User: The target is a bacterial aspartate/glutamate leucyltransferase.

Target sequence: MRSLQIPLYRTRLSPCPYLPGQSEARVVAVLDELAPGAFDLLTAAGFRRTQRFVYRPDCPACSACVPVRIAVERFAWSRSFRKVWNRNRDLAVEERPPRATPEQYELFARYLASRHADGGMAKMDFDDYREMVEEAAPDTALVEFRDPSGRLVGATLTDRVADGLSGVYKFFDPDCERRSLGTLIVLWHVVRAFELGLPYVYLGYWIAGCRKMAYKNRFQPLERLAGAQWVAFEPDAESAAGA

Starting minibinder: MKEYKKLLEELFEELEEAAEEEDEEAVEEVDKKFDELMEKFSEEFDYDEEGDNFFMFLLINIFFLGKELYEKFNPNGKKSPFLDLLFKILFPKQ

Predicted starting complex, target first:
Amino acid sequence: MRSLQIPLYRTRLSPCPYLPGQSEARVVAVLDELAPGAFDLLTAAGFRRTQRFVYRPDCPACSACVPVRIAVERFAWSRSFRKVWNRNRDLAVEERPPRATPEQYELFARYLASRHADGGMAKMDFDDYREMVEEAAPDTALVEFRDPSGRLVGATLTDRVADGLSGVYKFFDPDCERRSLGTLIVLWHVVRAFELGLPYVYLGYWIAGCRKMAYKNRFQPLERLAGAQWVAFEPDAESAAGA
Amino acid sequence: MKEYKKLLEELFEELEEAAEEEDEEAVEEVDKKFDELMEKFSEEFDYDEEGDNFFMFLLINIFFLGKELYEKFNPNGKKSPFLDLLFKILFPKQ
């Protein structure tokens, strides 16, 4: 048997972008340096992708970042999820090559301004956006969600790997609150993975102590990576019941 | 992001100069300035998924700017002390 060798880099120690006062480091693989099949293995091992970096946390004193995935076959369709799905049946969904457009960027910029008016993300220009979208894995799609007038209301950059779909980044019209587009886009991944016969939807990290990550625990059955094994994860079932 | 790239380019040019002069004190000053720059970048974070994406854009730009400078200063593919210092700053051993 042949061992798969993956060149890995470890980043400098830096302030954590999730938890104030914590330090973080990451183990990074570069997509262009991966043998065939290595990206699939890294995804199943809890790595996430941004552009040409495939990475996981490797923090010296913190273990708050927990890789999570949805088990598609047994996905629990709550009443509220069915309501969100049915409310959005008027949306047209188109899976496109990972190619940046000015229309997408205008939505992306509005989304960031709504969430991060003074942050560094609000300073990303079209060229930054283009790199995010176009420096992609082989089976990456940019998925567009359009209302009946043809207006772009949501998008997700999504990787297809051997055993699932992985949402790299999603953005949506902040003025369409009644649609619950953030929830819809996750539900779309579940439906799409089911249609493709894929067992998992990878959701990146759930982070204890980060309230903006709490939404992920509503998508059950959720699994977390514990060492080398994926196990059932219900971190806040009582809070999820109120959603 | 252009502003951060410019600051990094200036810092790596200081590193190249320090390496050519074999000035270890100047190399340590560059390493210290790099840490200070990363602290400055952290003031731009929102502590959520979007803040993490911004951080990853910074890391990606740092990596590829370093690679671009590597190729600029090593057009014949030969190893040099500058390149060893650059990679030590980018990817310190743990």

Reply: Every structure here, and every gain, loss or tie, is a computational estimate rather than a measurement.

User: What does N53D do to the binder?

Reply: It scores below the starting design. N53, in the binder's third helix, rests against target M121 and Y169, while the aspartate variant has no reliable placement. A charge may be costly beside these largely nonpolar side chains.

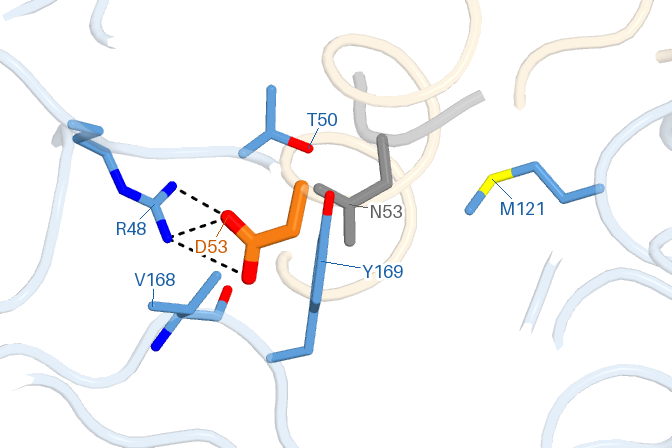
N53D near target M121 and Y169, with the old side chain gray, the new one orange and target residues blue. These views use one predicted model apiece and draw its polar contacts as dashes; the text follows the consensus of the predictions, so the two can differ.

User: What about D46N+E50F?

Reply: This variant ranks worse, and its position is uncertain. Binder D46, in a loop, hydrogen-bonds to target H116; E50, in the third helix, bonds to target Y111 and forms a salt bridge with R115. Phenylalanine can make neither of E50's bonds, though D46N may also contribute.

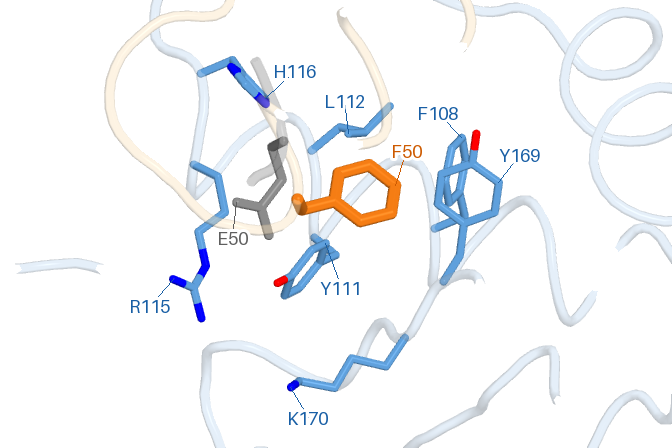
E50F among target Y111, R115, H116 and Y169.

User: And E39D+Y47W+D52E?

Reply: It ranks lower. In the binder's loop, Y47 lies along target P17, Y18, L19 and P20, whereas tryptophan meets only P17 and Y18. In the third helix, E52 keeps D52's bonds to target Y18 and R26 but loses Y55 and R48. Position 39 only grazes target P15 either way, so the other edits are likelier causes.

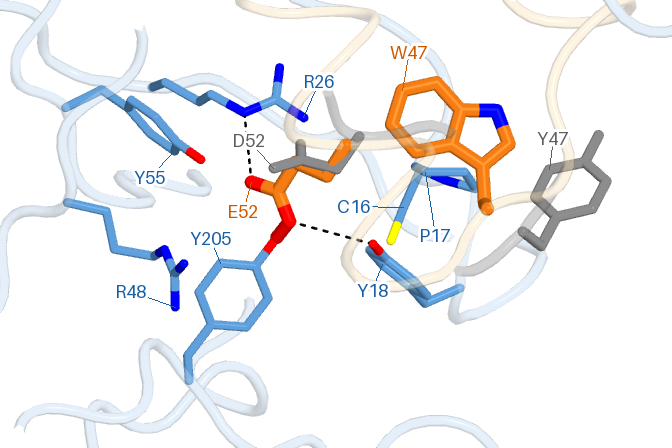
D52E and Y47W around target P17, Y18, R26 and Y55.

User: How does D52F fare?

Reply: It is predicted to bind more weakly, with no dependable pose. Binder D52 sits in a polar network with target Y18, Y55, R26 and R48. A phenyl ring offers those hydroxyls and arginines no ordinary hydrogen bond, and may crowd them.

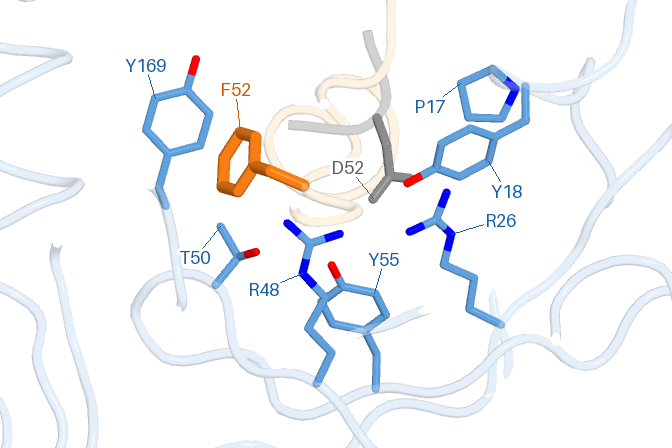
D52F laid onto the earlier design's pose, near target Y18, R26, R48 and Y55.

User: What happens with F55V?

Reply: The variant is inferior by the score. Binder F55 extends from the third helix to target S14, E24 and R26, while valine touches only P17. The short, branched side chain probably cannot span that space.

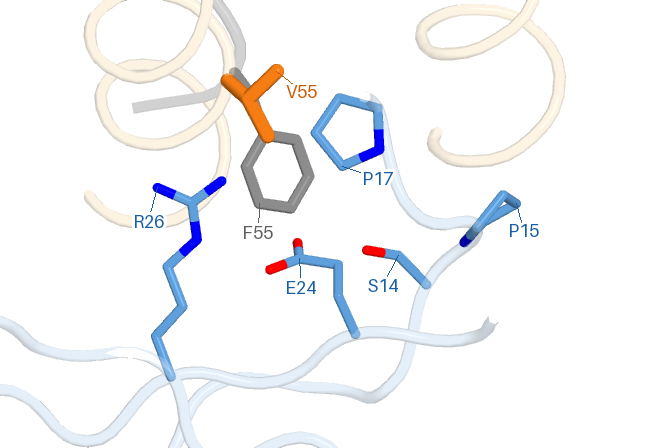
F55V beside target S14, P17, E24 and R26.

User: And D52E+F55K?

Reply: It ranks about level with the start, which remains the running best. Binder K55 hydrogen-bonds to target S14 and the P15 backbone and pairs with E24, though it lies near the like charge of R26. Binder E52 again loses target Y55 and R48. A gain and a loss may cancel, but the edits are not separated.

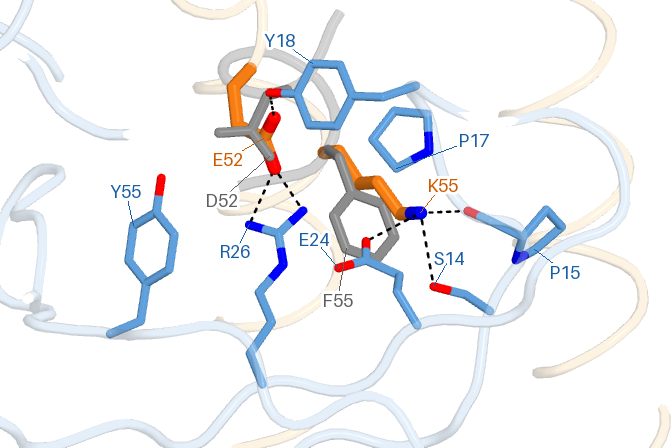
D52E and F55K near target S14, Y18, E24 and R26.

User: What comes of D48E+E49L+I89M?

Reply: It scores far below the running best and cannot be placed with confidence. Binder D48 pairs with target K212 and bonds backbone to backbone with P17. Its neighbor E49 pairs with target R48, and I89, in the fourth helix, has a backbone bond to target R12. Leucine removes an acid from a basic region, a plausible but unisolated cause.

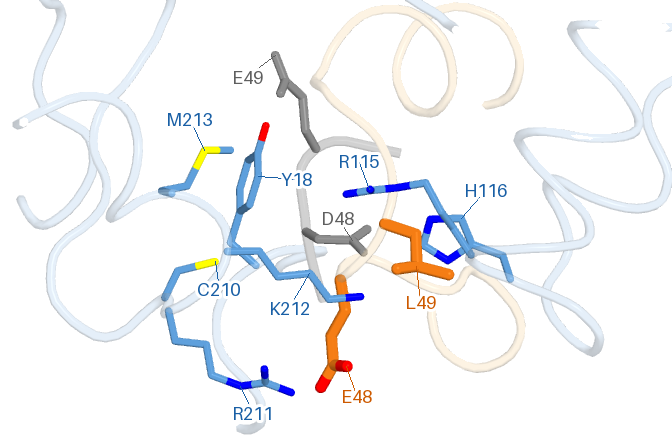
E49L and D48E laid onto the earlier design's pose, near target Y18, K212 and M213.

User: How about D35W+I89E?

Reply: This one ranks worse, with an unresolved binding position. Both sites face target R12, binder D35 through a salt bridge from the second helix and I89 through the backbone bond. Tryptophan may crowd the arginine, or glutamate may disturb the binder's own packing.

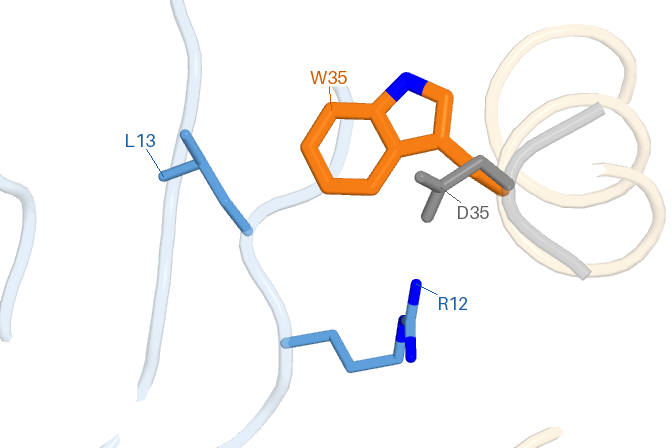
D35W laid onto the earlier design's pose, beside target R12 and L13.

User: What does D52Q give?

Reply: A lower rank. Binder Q52 still touches target P17 and Y18 and hydrogen-bonds to R26, but the salt bridges and the bonds to Y18 and Y55 disappear. Like glutamate, it may be too long to reproduce aspartate's geometry.

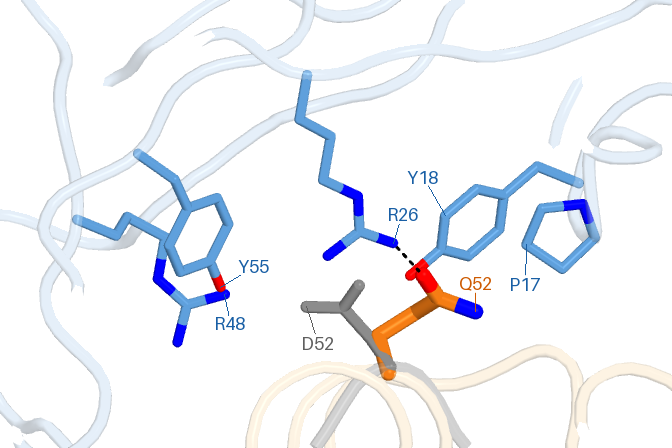
D52Q among target P17, Y18, R26 and Y55.

User: And D31L+M56H?

Reply: It is predicted to bind far more weakly, and no trustworthy pose emerges. Leucine removes a salt bridge from the binder's second helix to target R12. In the third helix, M56 nestles among target R26, T50, F53 and Y55, where a rigid, polar histidine may fit poorly. Either edit could be responsible.

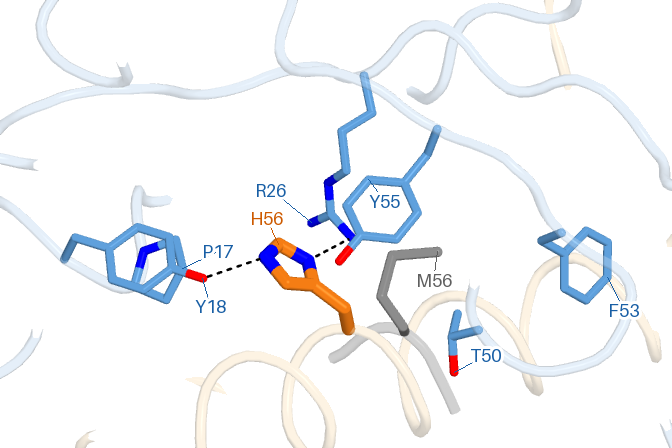
M56H among target R26, T50, F53 and Y55.

User: What about K2A+E50K?

Reply: It scores below the running best, without a credible placement. Binder K2 only brushes target D125. E50K puts a positive charge where an acid paired with target R115, so repulsion is the likelier explanation.

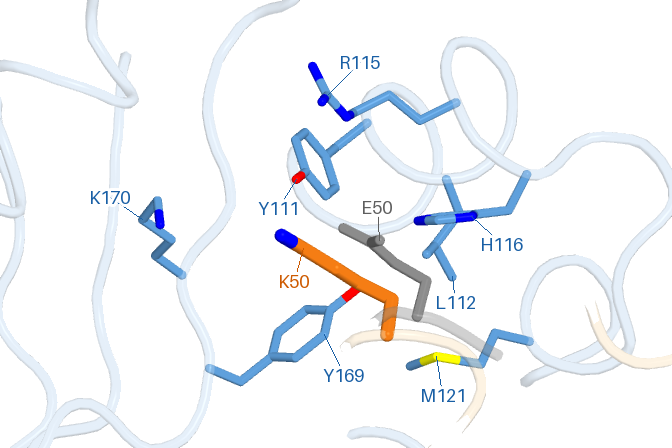
E50K near target Y111, R115 and H116.

User: How does L59I+L90N+P92Y do?

Reply: It ranks worse. In the binder's third helix, I59 makes firmer contact with target T11, while position 90 stays marginal. In the tail, P92 leans on target R12, but tyrosine only skims Y9 and R10. Binder D46 also loses target H116. These scattered changes single out no cause.

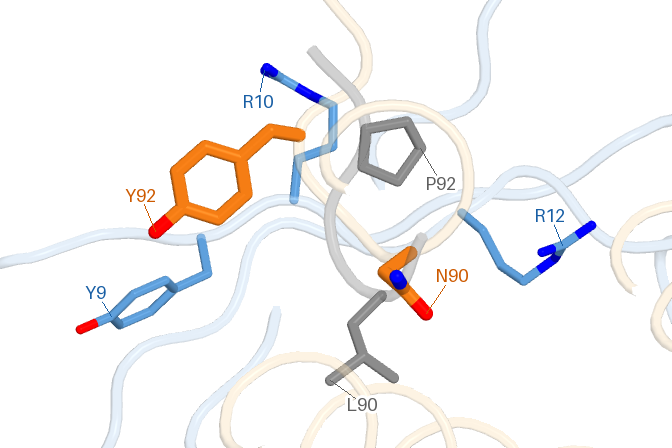
P92Y and L90N near target Y9, R10 and R12.

User: And S42F+E50D+F54H?

Reply: By the score it is inferior, and the binder shifts. The shorter binder D50 pairs with target K170, giving up Y111 and R115. Binder H54 retains target M121 but not G120, and F42 touches target S14 where serine touched P15. Keeping an acid at 50 may not suffice without glutamate's reach, though the other edits cloud that inference.

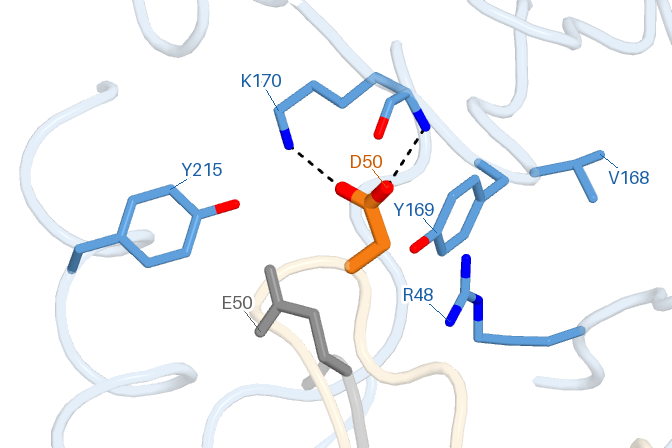
E50D near target R48, Y169 and K170, with the old binder laid onto the new pose.

User: What does Q94L do?

Reply: It scores above the start and becomes the running best. The binder's last residue, Q94, touches and hydrogen-bonds to target R10. Leucine instead settles against target L8, Y9, R10 and V27, and its backbone bonds to that of L8. This nonpolar patch probably anchors the tail, outweighing the salt bridges that binder E49 and D52 lose to target R48.

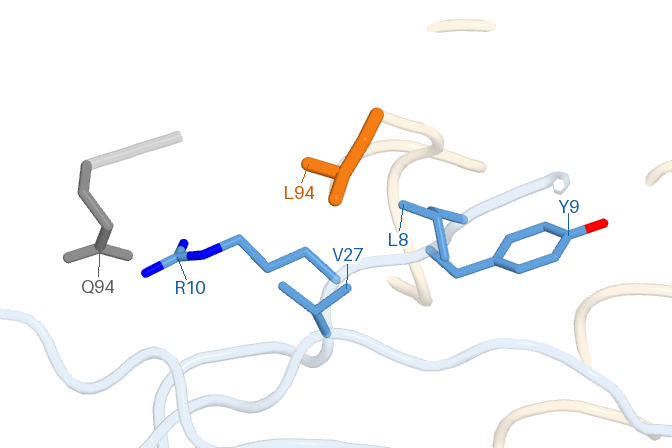
Q94L near target L8, Y9, R10 and V27, with the old binder laid onto the new pose.

User: With Q94L in place, what about D35S+D52N?

Reply: The variant ranks higher, and both edits carry forward. Binder S35 replaces the salt bridge to target R12 with a hydrogen bond. Binder N52 hydrogen-bonds to target Y18, R26 and Y55, the last of which D52 misses in the Q94L design. Asparagine keeps aspartate's length, suggesting that fit matters more than charge here, although neither edit is tested alone.

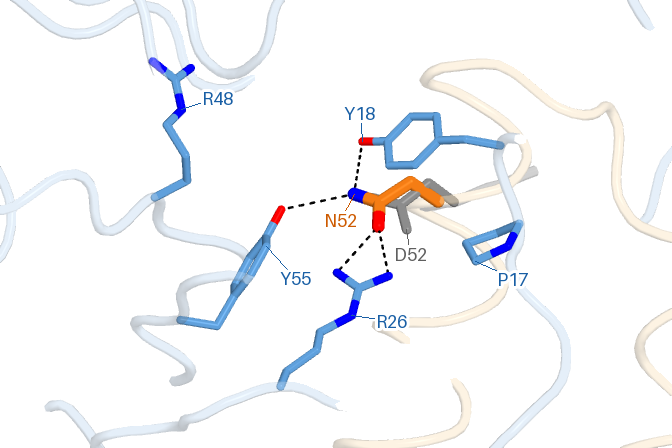
D52N among target Y18, R26 and Y55.

User: And M1K+F63L?

Reply: It ranks far worse than the running best, with its pose in doubt. Binder M1 lies against target M124 and D128 and bonds backbone to backbone with K123. F63, in the third helix, meets target Y9, V30 and F53. Adding charge at the first site or shrinking the second could each spoil nonpolar packing.

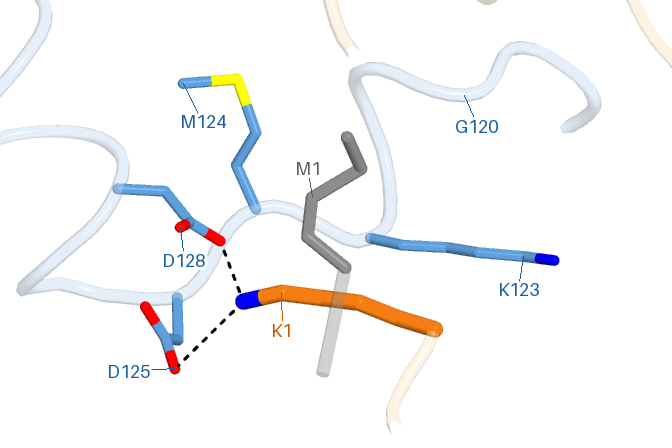
M1K near target K123, M124 and D128.

User: What happens with D31H+F91M?

Reply: It scores below the running best. Binder D31 holds target R12 through a salt bridge and a backbone hydrogen bond, whereas histidine hardly reaches it. In the tail, M91 keeps phenylalanine's contacts with target Y9, T11 and F53. The lost hold on R12 is the more apparent cause, but that is an inference.

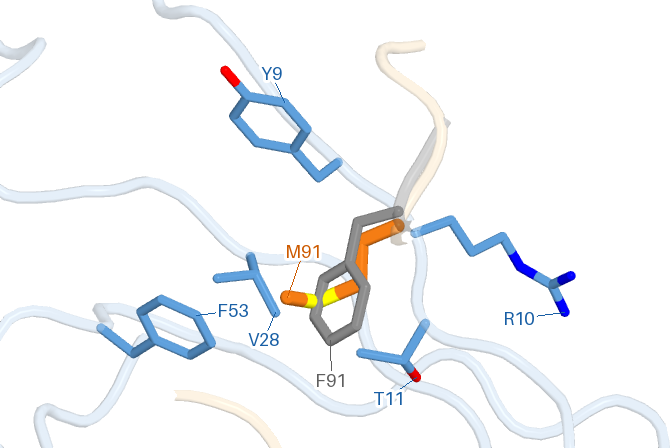
F91M beside target Y9, T11 and F53.

User: How does D48G+F55K+L90G fare?

Reply: It is predicted to bind more tightly and becomes the running best. Binder K55 again bonds to target S14, the P15 backbone and E24, despite nearby R26. Binder G48 gives up target H116 and K212 but keeps the backbone bond to P17, perhaps easing the loop's turn. Position 90 has no persistent target contact before or after. K55 supplies the clearest new interactions, but the gain belongs to the combination.

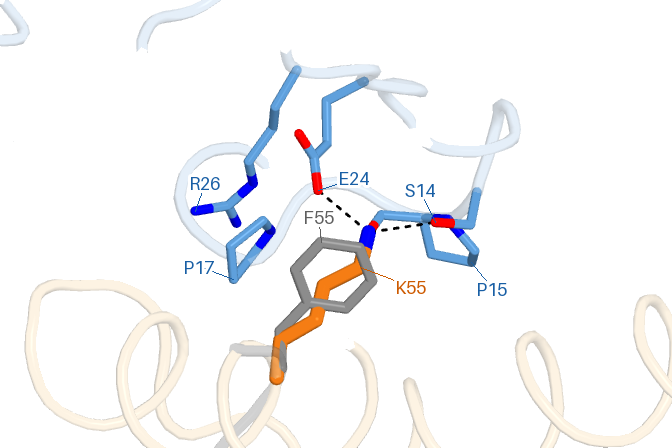
F55K near target S14, P15, E24 and R26.

User: Which design is best overall?

Reply: The one carrying D35S+D48G+D52N+F55K+L90G+Q94L. It ranks far better than the start, with a confidently predicted interface.

Final sequence: MKEYKKLLEELFEELEEAAEEEDEEAVEEVDKKFSELMEKFSEEFDYGEEGNNFKMFLLINIFFLGKELYEKFNPNGKKSPFLDLLFKIGFPKL

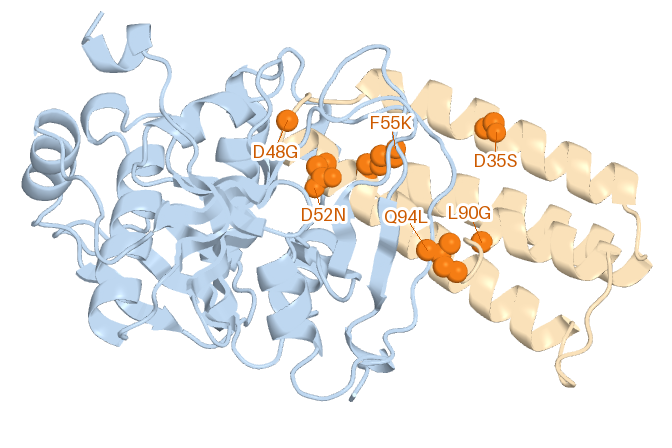
The final complex, with the target pale blue, the binder pale orange and side chains that differ from the start as orange spheres.

User: What does this target want from a binder?

Reply: The predictions favor a third helix that combines well-fitted polar groups with nonpolar packing. Its polar side has glutamate at 50 for target Y111 and R115, a short hydrogen-bonding residue at 52 for Y18, R26 and Y55, and neutral asparagine at 53 against Y169. Position 55 seems to need reach, with lysine suiting target S14 and E24. Binder M56, F57, I60 and F63 cover the surface around target Q51 and F53.

Outside that helix, the best model keeps Y47 along target P17 to P20, D31 paired with target R12, and M1 against target M124. Leucine at 94, against target L8 and V27, is the only improvement traced to a single edit.

The predictions disfavor aspartate at 53, longer or aromatic residues at 52, and valine at 55. Less certainly, since these edits come in combinations, they discourage replacing the acids at 31, 49 and 50, or the nonpolar residues at 1, 56 and 63.